An arginine stood out at this site, sitting just after two prolines in a loop beside a helix bearing methionines and glutamates. The target was a glutaredoxin domain-containing protein from Caudoviricetes, possibly one domain of it, and the binder was a nanobody (VHH).

Target sequence: MMYIIYGKKDCAACDQAQKLLERKGVMHNVLKLDEDYDMEHLMEVCETLECVPPRSFPFIVKAFGLPEGEGDYALTLASLQMELGK

Starting binder: QLQLQESGPGLVKPSETLSLTCTVSGGPIFNRYLIVGWIRQPPGKGLEWIGDIYHTGITEYNPSLENRVTISVDTSKNQFSLKLSSVTAADTAVYYCARYPVVSSDGGEPDVRGQGTLVTVSS

Here is the predicted structure of the unmutated complex.
Amino acid sequence: MMYIIYGKKDCAACDQAQKLLERKGVMHNVLKLDEDYDMEHLMEVCETLECVPPRSFPFIVKAFGLPEGEGDYALTLASLQMELGK
Amino acid sequence: QLQLQESGPGLVKPSETLSLTCTVSGGPIFNRYLIVGWIRQPPGKGLEWIGDIYHTGITEYNPSLENRVTISVDTSKNQFSLKLSSVTAADTAVYYCARYPVVSSDGGEPDVRGQGTLVTVSS
Repeated sequence: MMYIIYGKKDCAACDQAQKLLERKGVMHNVLKLDEDYDMEHLMEVCETLECVPPRSFPFIVKAFGLPEGEGDYALTLASLQMELGK
Repeated sequence: QLQLQESGPGLVKPSETLSLTCTVSGGPIFNRYLIVGWIRQPPGKGLEWIGDIYHTGITEYNPSLENRVTISVDTSKNQFSLKLSSVTAADTAVYYCARYPVVSSDGGEPDVRGQGTLVTVSS
């Protein structure tokens, strides 16, 4: 299981999400738009998860490493904070 | 030139269903990189998100409203709609339809918003 942060350059909320995951010692990866992925990839992830695409960054995925992404789901910074605590 | 215009009754009785339509002119409702939805502003308060719909038909609703809200699309009329059931005086607000780019740099601000329509819930 790992968290994947889909973020961008100069994104304070993306930095907050990363710092939270670092403090909790949780396995995670940080991806940046136009460096590590493009909008087409993000849209494919949303289609696979069958979620409404996000209005704002960060877009966070909790990935369980199961076949075909079974059980994976999307999070906002706020819901990540609720899951992990402060 | 995309424009959004809310329409519907300005007065709704308690316990009834609030029903609004947003008519889109100057282009299609959305594409793969756009989302549409509804927000409201109660008198003297901030904006409150109601819900969104994506072109696949998938919806997301504010958890505080989700058991009373339905958002739907009629592409043949270039319209999308809001139904909010079992209204009370707390649902009195200016209602706006809006369109949002997927992941904007400004934290989810709409790129187009309607003028808004006041809906009053009163006997």

Numbering runs sequentially along each chain and follows no antibody convention. All structures and shifts in binding described here came from computation, with none measured.

In the starting model, that arginine, target Arg55, formed a salt bridge with binder Asp52 and lay against binder Trp49 and Tyr100. The binder's CDR1 loop met the target helix, CDR2 followed target Glu50 to Pro53, and CDR3 reached both helix and loop. Each design was made from, and compared with, the best so far, called the reference.

## Design 1: positions 54 and 100

Tyr54Leu + Tyr100Asp ranked lower than the starting binder. Binder Tyr54 in CDR2 had rested on target Pro53, and Tyr100 in CDR3 on target Arg55. Aromatic rings offer broad faces to proline and arginine, and both rings were removed. The variant could not be placed reliably, however, and neither change could be blamed alone.

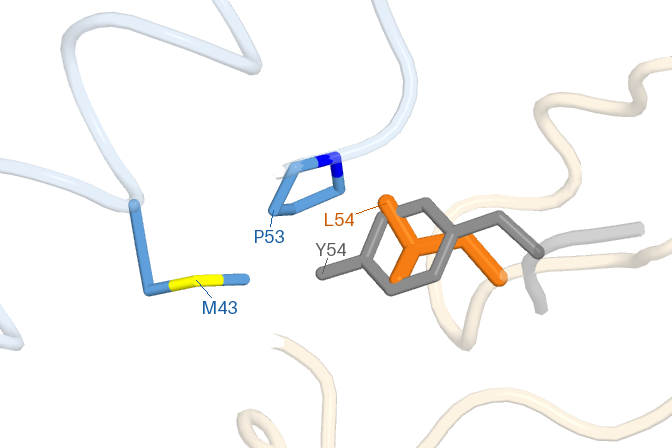
Tyr54Leu is shown near target Met43 and Pro53, with the old side chain gray, the new one orange and target residues blue. In every panel, a dashed line is a polar contact in that particular model; some don't hold up in repeat predictions, and the text doesn't count them.

## Design 2: position 104

Ser104Gly was far more likely to bind, by the model, and became the reference. The CDR3 serine had only grazed target Arg55, whereas the glycine formed a main-chain hydrogen bond with its backbone. Glycine can adopt conformations that strain other residues, which probably let the chains align. Binder Trp49 lost its contact with that arginine, evidently an affordable loss.

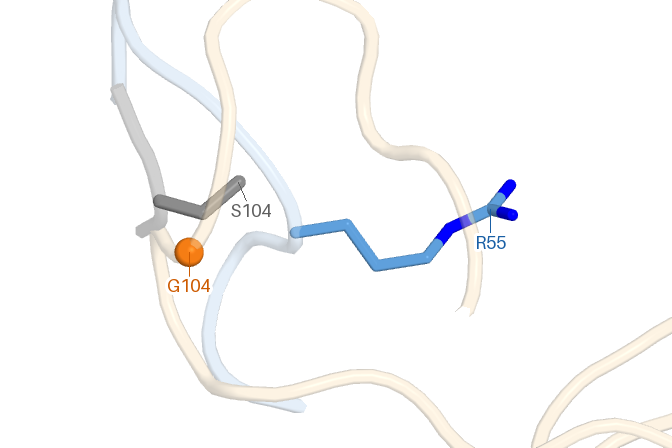
Ser104Gly is shown beside target Arg55.

## Design 3: positions 103 and 108

Val103Leu + Gly108Tyr underperformed in silico. Binder Val103 had nestled among target Met39, Pro54, Ser56 and Phe57, its backbone hydrogen-bonded to those of Pro54 and Arg55. Leucine kept all this and reached target Leu42. Further along CDR3, tyrosine settled against target Ser56, which glycine had only brushed, and binder Trp49 regained target Arg55. These added contacts did not explain the decline.

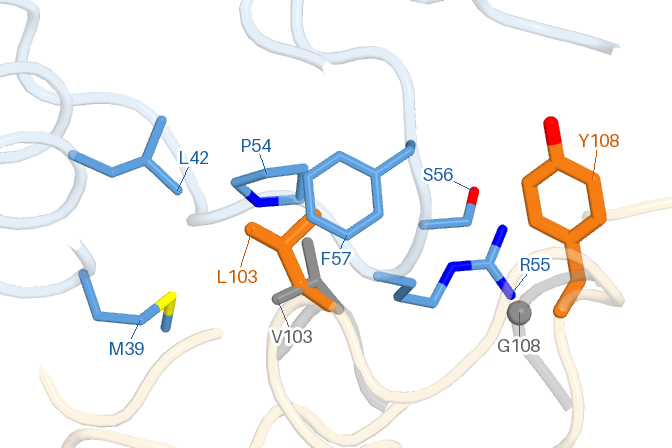
Val103Leu + Gly108Tyr is shown with target Met39, Leu42 and Pro54 through Phe57.

## Design 4: positions 54 and 105

Tyr54Leu + Ser105Thr was predicted to be strongly deleterious. In the reference, binder Tyr54 covered target Val52 and Pro53, while Ser105 in CDR3 only skirted target Arg55 and Ser56. No dependable arrangement emerged for the variant. A second setback involving Tyr54Leu cast suspicion on losing the ring, although neither design isolated it.

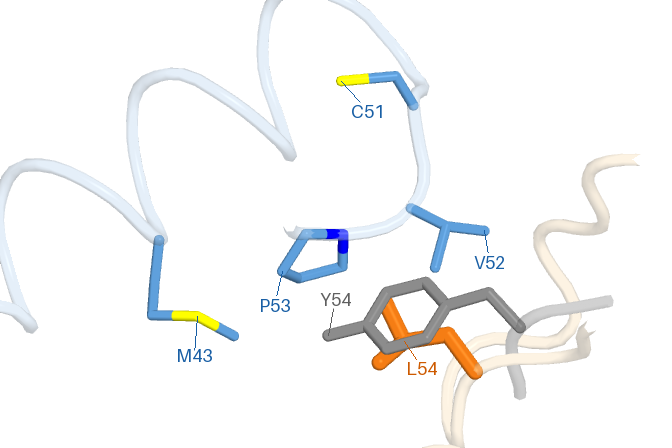
Tyr54Leu is shown with target Met43, Cys51, Val52 and Pro53.

## Design 5: position 58

Ile58Trp ranked far lower. The binder's isoleucine in CDR2 had lain along target Glu50, Cys51 and Val52, and with tryptophan the model found no convincing complex. The bulky ring may have been hard to accommodate in this particular binder.

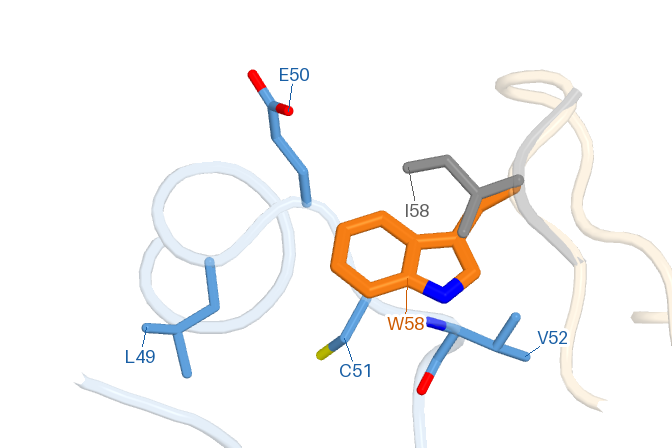
Ile58Trp is overlaid on the earlier design's pose, near target Leu49 through Val52.

## Design 6: positions 60 and 108

With Glu60Gly + Gly108Leu, the model judged binding much less likely. Binder Glu60 in CDR2 had leaned on target Val52 and hydrogen-bonded to its backbone, while Gly108 sat at the fringe of target Arg55 and Ser56. The variant's placement was uncertain, so the cause could have been the missing glutamate, new bulk in CDR3, or both.

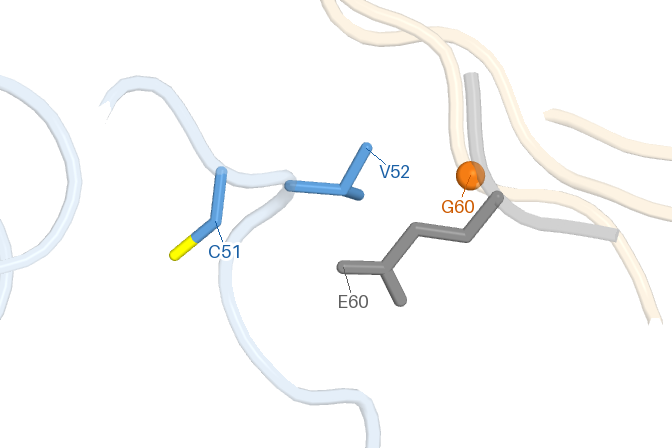
Glu60Gly is shown beside target Cys51 and Val52.

## Design 7: positions 30 and 101

Phe30Ser + Pro101Glu outperformed the reference by a wide margin in silico, and both changes were carried forward. Binder position 30 in CDR1 had no consistent target contact before or after. In CDR3, Pro101 had grazed target Arg55, and the glutamate merely grazed Pro54 as well. Binder Tyr54 also lost target Val52.

The contacts left this gain unexplained. Replacing proline may have relaxed CDR3, but the two changes were not tested apart.

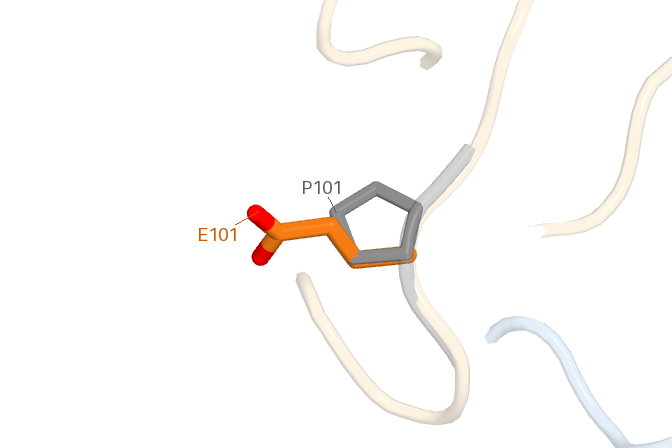
Pro101Glu is shown with no target residue close enough to draw.

## Design 8: position 58

Ile58Trp, made on the new reference, was predicted to be neutral and was not kept. The binder's isoleucine had touched target Glu50 and Cys51, and tryptophan extended this to Glu47 on the helix. The same change had fared very badly in design 5, so its effect depended on the rest of the binder.

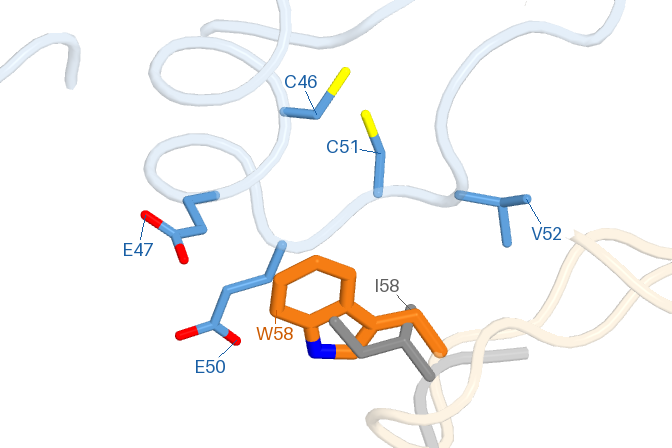
Ile58Trp is shown with target Cys46, Glu47, Glu50, Cys51 and Val52.

## Design 9: positions 54 and 103

Tyr54Val + Val103Ile fell far below the reference in rank. Where binder Tyr54 had pressed on target Pro53, the short valine scarcely reached Val52 or Pro53. Binder Ile103 preserved the backbone hydrogen bonds but traded target Met39 for Leu42. A salt bridge that the reference made between binder Asp106 and target Lys8 also disappeared, leaving several plausible contributors.

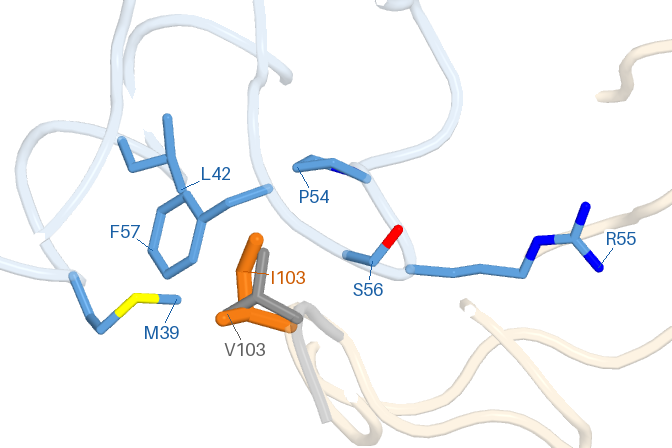
Val103Ile is shown among target Met39, Leu42 and Pro54 through Phe57.

## Design 10: position 106

Asp106Ser was less likely to bind, by the model. The CDR3 aspartate had paired with target Lys8, while the uncharged serine found no lasting partner. Because this change came alone, it offered good evidence that the salt bridge helped.

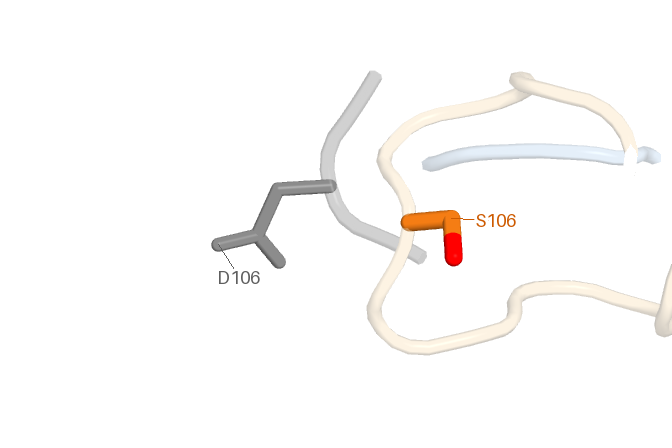
Asp106Ser is shown with the old binder laid onto the new pose and no target residue near enough to draw.

## Design 11: position 103

Val103Ile by itself was predicted to be deleterious. The binder's isoleucine retained valine's packing and backbone bonds and added target Leu42, as leucine had in design 3. No lost contact accounted for the result, though the niche may simply have suited the smaller valine. The drop was milder than in design 9, implying that Tyr54Val had added harm there.

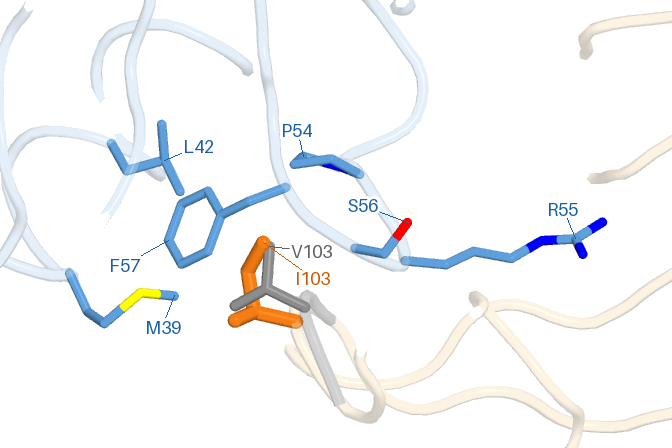
Val103Ile is shown with target Met39, Leu42, Pro54, Arg55, Ser56 and Phe57.

## Design 12: position 54

Tyr54Met ranked lower. Methionine kept contact with target Pro53 and added Val52, but binder Ile35 lost its own contact with that proline. Together with the leucine and valine designs, this suggested that a flat aromatic ring suited target Pro53 better than an aliphatic side chain did.

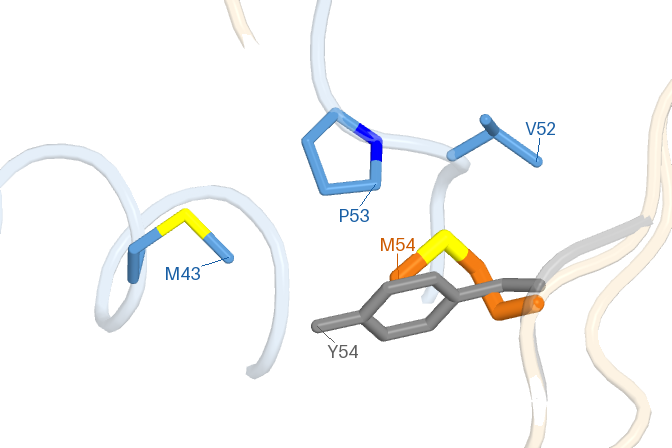
Tyr54Met is shown near target Met43, Val52 and Pro53.

## Design 13: positions 28 and 58

Pro28Ser + Ile58Trp ranked about level with the reference, which stayed in place. Neither residue at binder position 28 in CDR1 engaged the target steadily. Tryptophan again added target Glu47 to Glu50 and Cys51, and the resemblance to design 8 suggested that Pro28Ser mattered little.

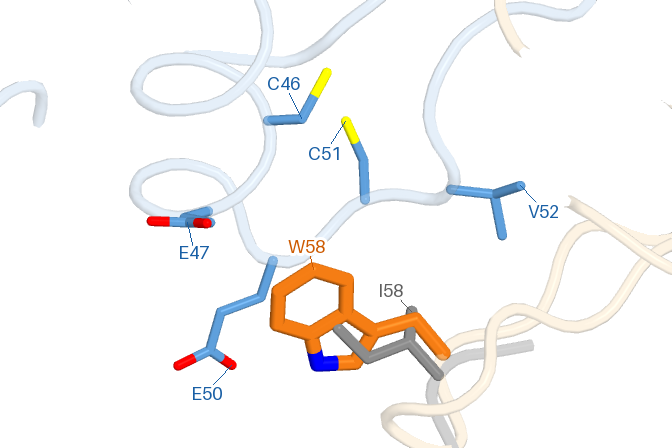
Ile58Trp is shown beside target Cys46, Glu47 and Glu50 through Val52.

## Design 14: positions 33 and 52

Tyr33Thr + Asp52Thr underperformed severely in silico. Binder Tyr33 in CDR1 had lain against target Met39 and Met43, and Asp52 in CDR2 had formed the salt bridge with target Arg55. Threonine could supply neither the ring nor the charge. The model gave no trustworthy placement, and the two effects could not be separated.

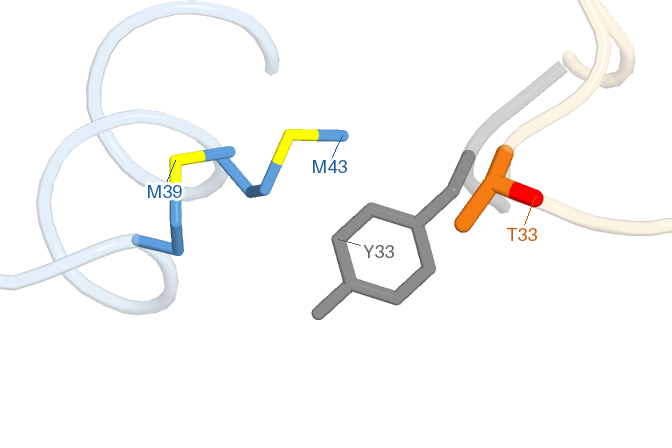
Tyr33Thr is overlaid on the earlier design's pose, beside target Met39 and Met43.

## Design 15: positions 33 and 105

For Tyr33Ala + Ser105Tyr, the predicted effect was deleterious. Alanine gave up target Met39 and Met43, and the new CDR3 tyrosine took them over from a previously peripheral position. Binder Ile35 and Val103 gained packing against target Arg55, but Val103 lost target Met39, and binder Arg32 lost both target Met43 and its salt bridge to Glu40. Supplying the ring from another loop apparently did not make up for these disruptions.

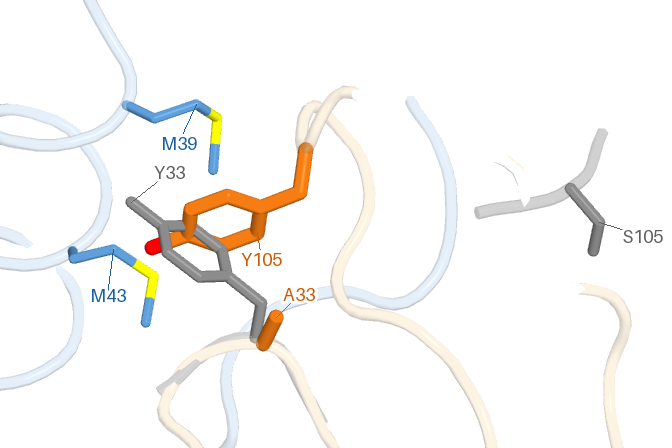
Tyr33Ala + Ser105Tyr is shown near target Met39 and Met43, with the old binder laid onto the new pose.

## Design 16: positions 36 and 58

Val36Trp + Ile58Trp ranked higher and became the reference. Binder Trp58 once more reached target Glu47 as well as Glu50 and Cys51, while position 36 in CDR1 had no stable target contact with either side chain. Its neighbour Ile35 gained contact with target Arg55.

Since Ile58Trp alone had been neutral on the same reference, the gain pointed to Val36Trp, by itself or in partnership with Trp58. It may have acted indirectly, by adjusting packing within the nanobody.

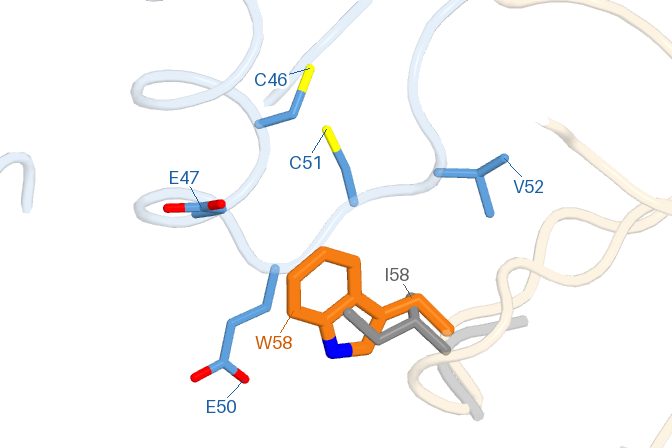
Ile58Trp is shown among target Cys46, Glu47, Glu50, Cys51 and Val52.

## Design 17: positions 32 and 60

Arg32Ala + Glu60Asp was far less likely to bind, by the model. Binder Arg32 in CDR1 had formed salt bridges with target Glu40 and Glu47 while lying across Met43, and binder Glu60 had touched target Val52. Losing a positive charge opposite the acidic helix was a plausible cause. The variant had no reliable pose, though, and shortening residue 60 may also have contributed.

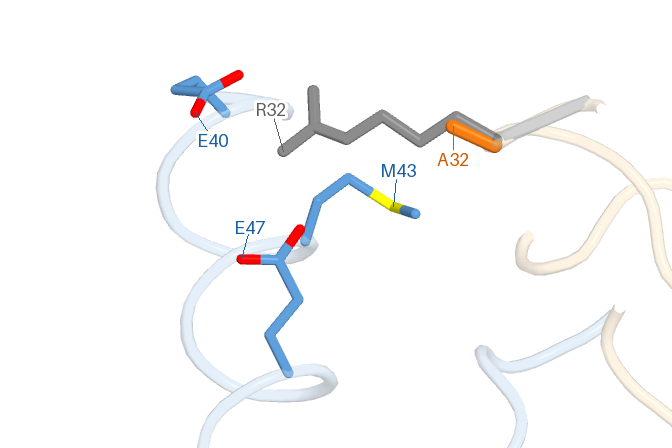
Arg32Ala is overlaid on the earlier design's pose, with target Glu40, Met43 and Glu47.

## Design 18: positions 33 and 100

Tyr33Trp + Tyr100Trp performed about the same in silico and was not adopted. Binder Trp33 added target Met39 to the tyrosine's contact with Met43, and Trp100 stayed against target Arg55. Binder Val102 gained target Met43, while Arg32 lost that contact and its salt bridge to target Glu47. The larger rings seemed tolerated, perhaps because gains and losses cancelled.

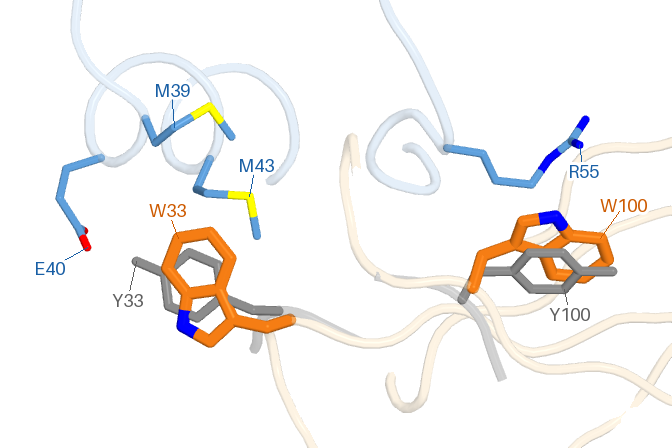
Tyr33Trp + Tyr100Trp is shown with target Met39, Glu40, Met43 and Arg55.

## The best design and what the target favored

Design 16 was the best overall and ranked far above the start, carrying Phe30Ser + Val36Trp + Ile58Trp + Pro101Glu + Ser104Gly. Its interface was predicted with confidence.

Final binder: QLQLQESGPGLVKPSETLSLTCTVSGGPISNRYLIWGWIRQPPGKGLEWIGDIYHTGWTEYNPSLENRVTISVDTSKNQFSLKLSSVTAADTAVYYCARYEVVGSDGGEPDVRGQGTLVTVSS

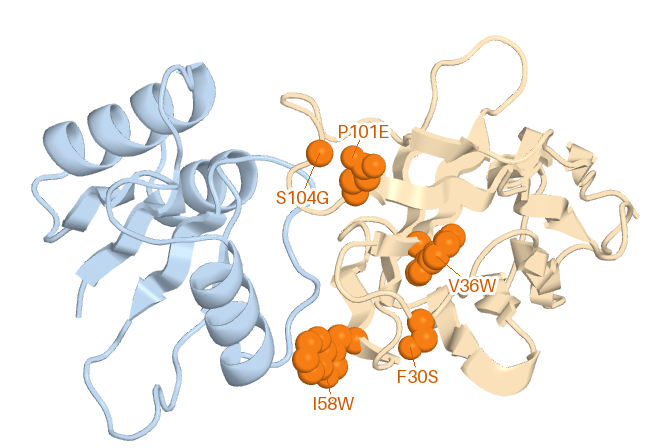
The whole final complex is shown with the target pale blue, the binder pale orange and the side chains that differ from the start as orange spheres.

The predictions favored a binder that surrounded target Arg55, with an acid at binder position 52, an aromatic ring at 100 and the hydrophobic Ile35 alongside. They also favored a CDR3 that paired with the target loop's backbone through a compact valine at 103 and a glycine at 104, with the backbone of Gly108 also hydrogen-bonding to the arginine.

Around this core, the preferred binder set Tyr54 against target Pro53, Glu60 against target Val52 and Asp106 opposite target Lys8. On the helix, it placed Arg32 between target Glu40 and Glu47 and an aromatic residue 33 against target Met43. Support for binder positions 32, 33, 52, 60, 100 and 108 came only from paired changes and modelled contacts, and Ile35 was never varied.

The predictions argued against aliphatic replacements at binder position 54, larger side chains at 103, removal of the salt-bridging charges and, less certainly, bulk at 105 or 108. Tryptophan at 58 was acceptable only in some backgrounds. Extra contacts often brought no predicted benefit, whereas changes with little or no target contact, at 30 and 101 together and at 36 alongside Trp58, accompanied clear gains.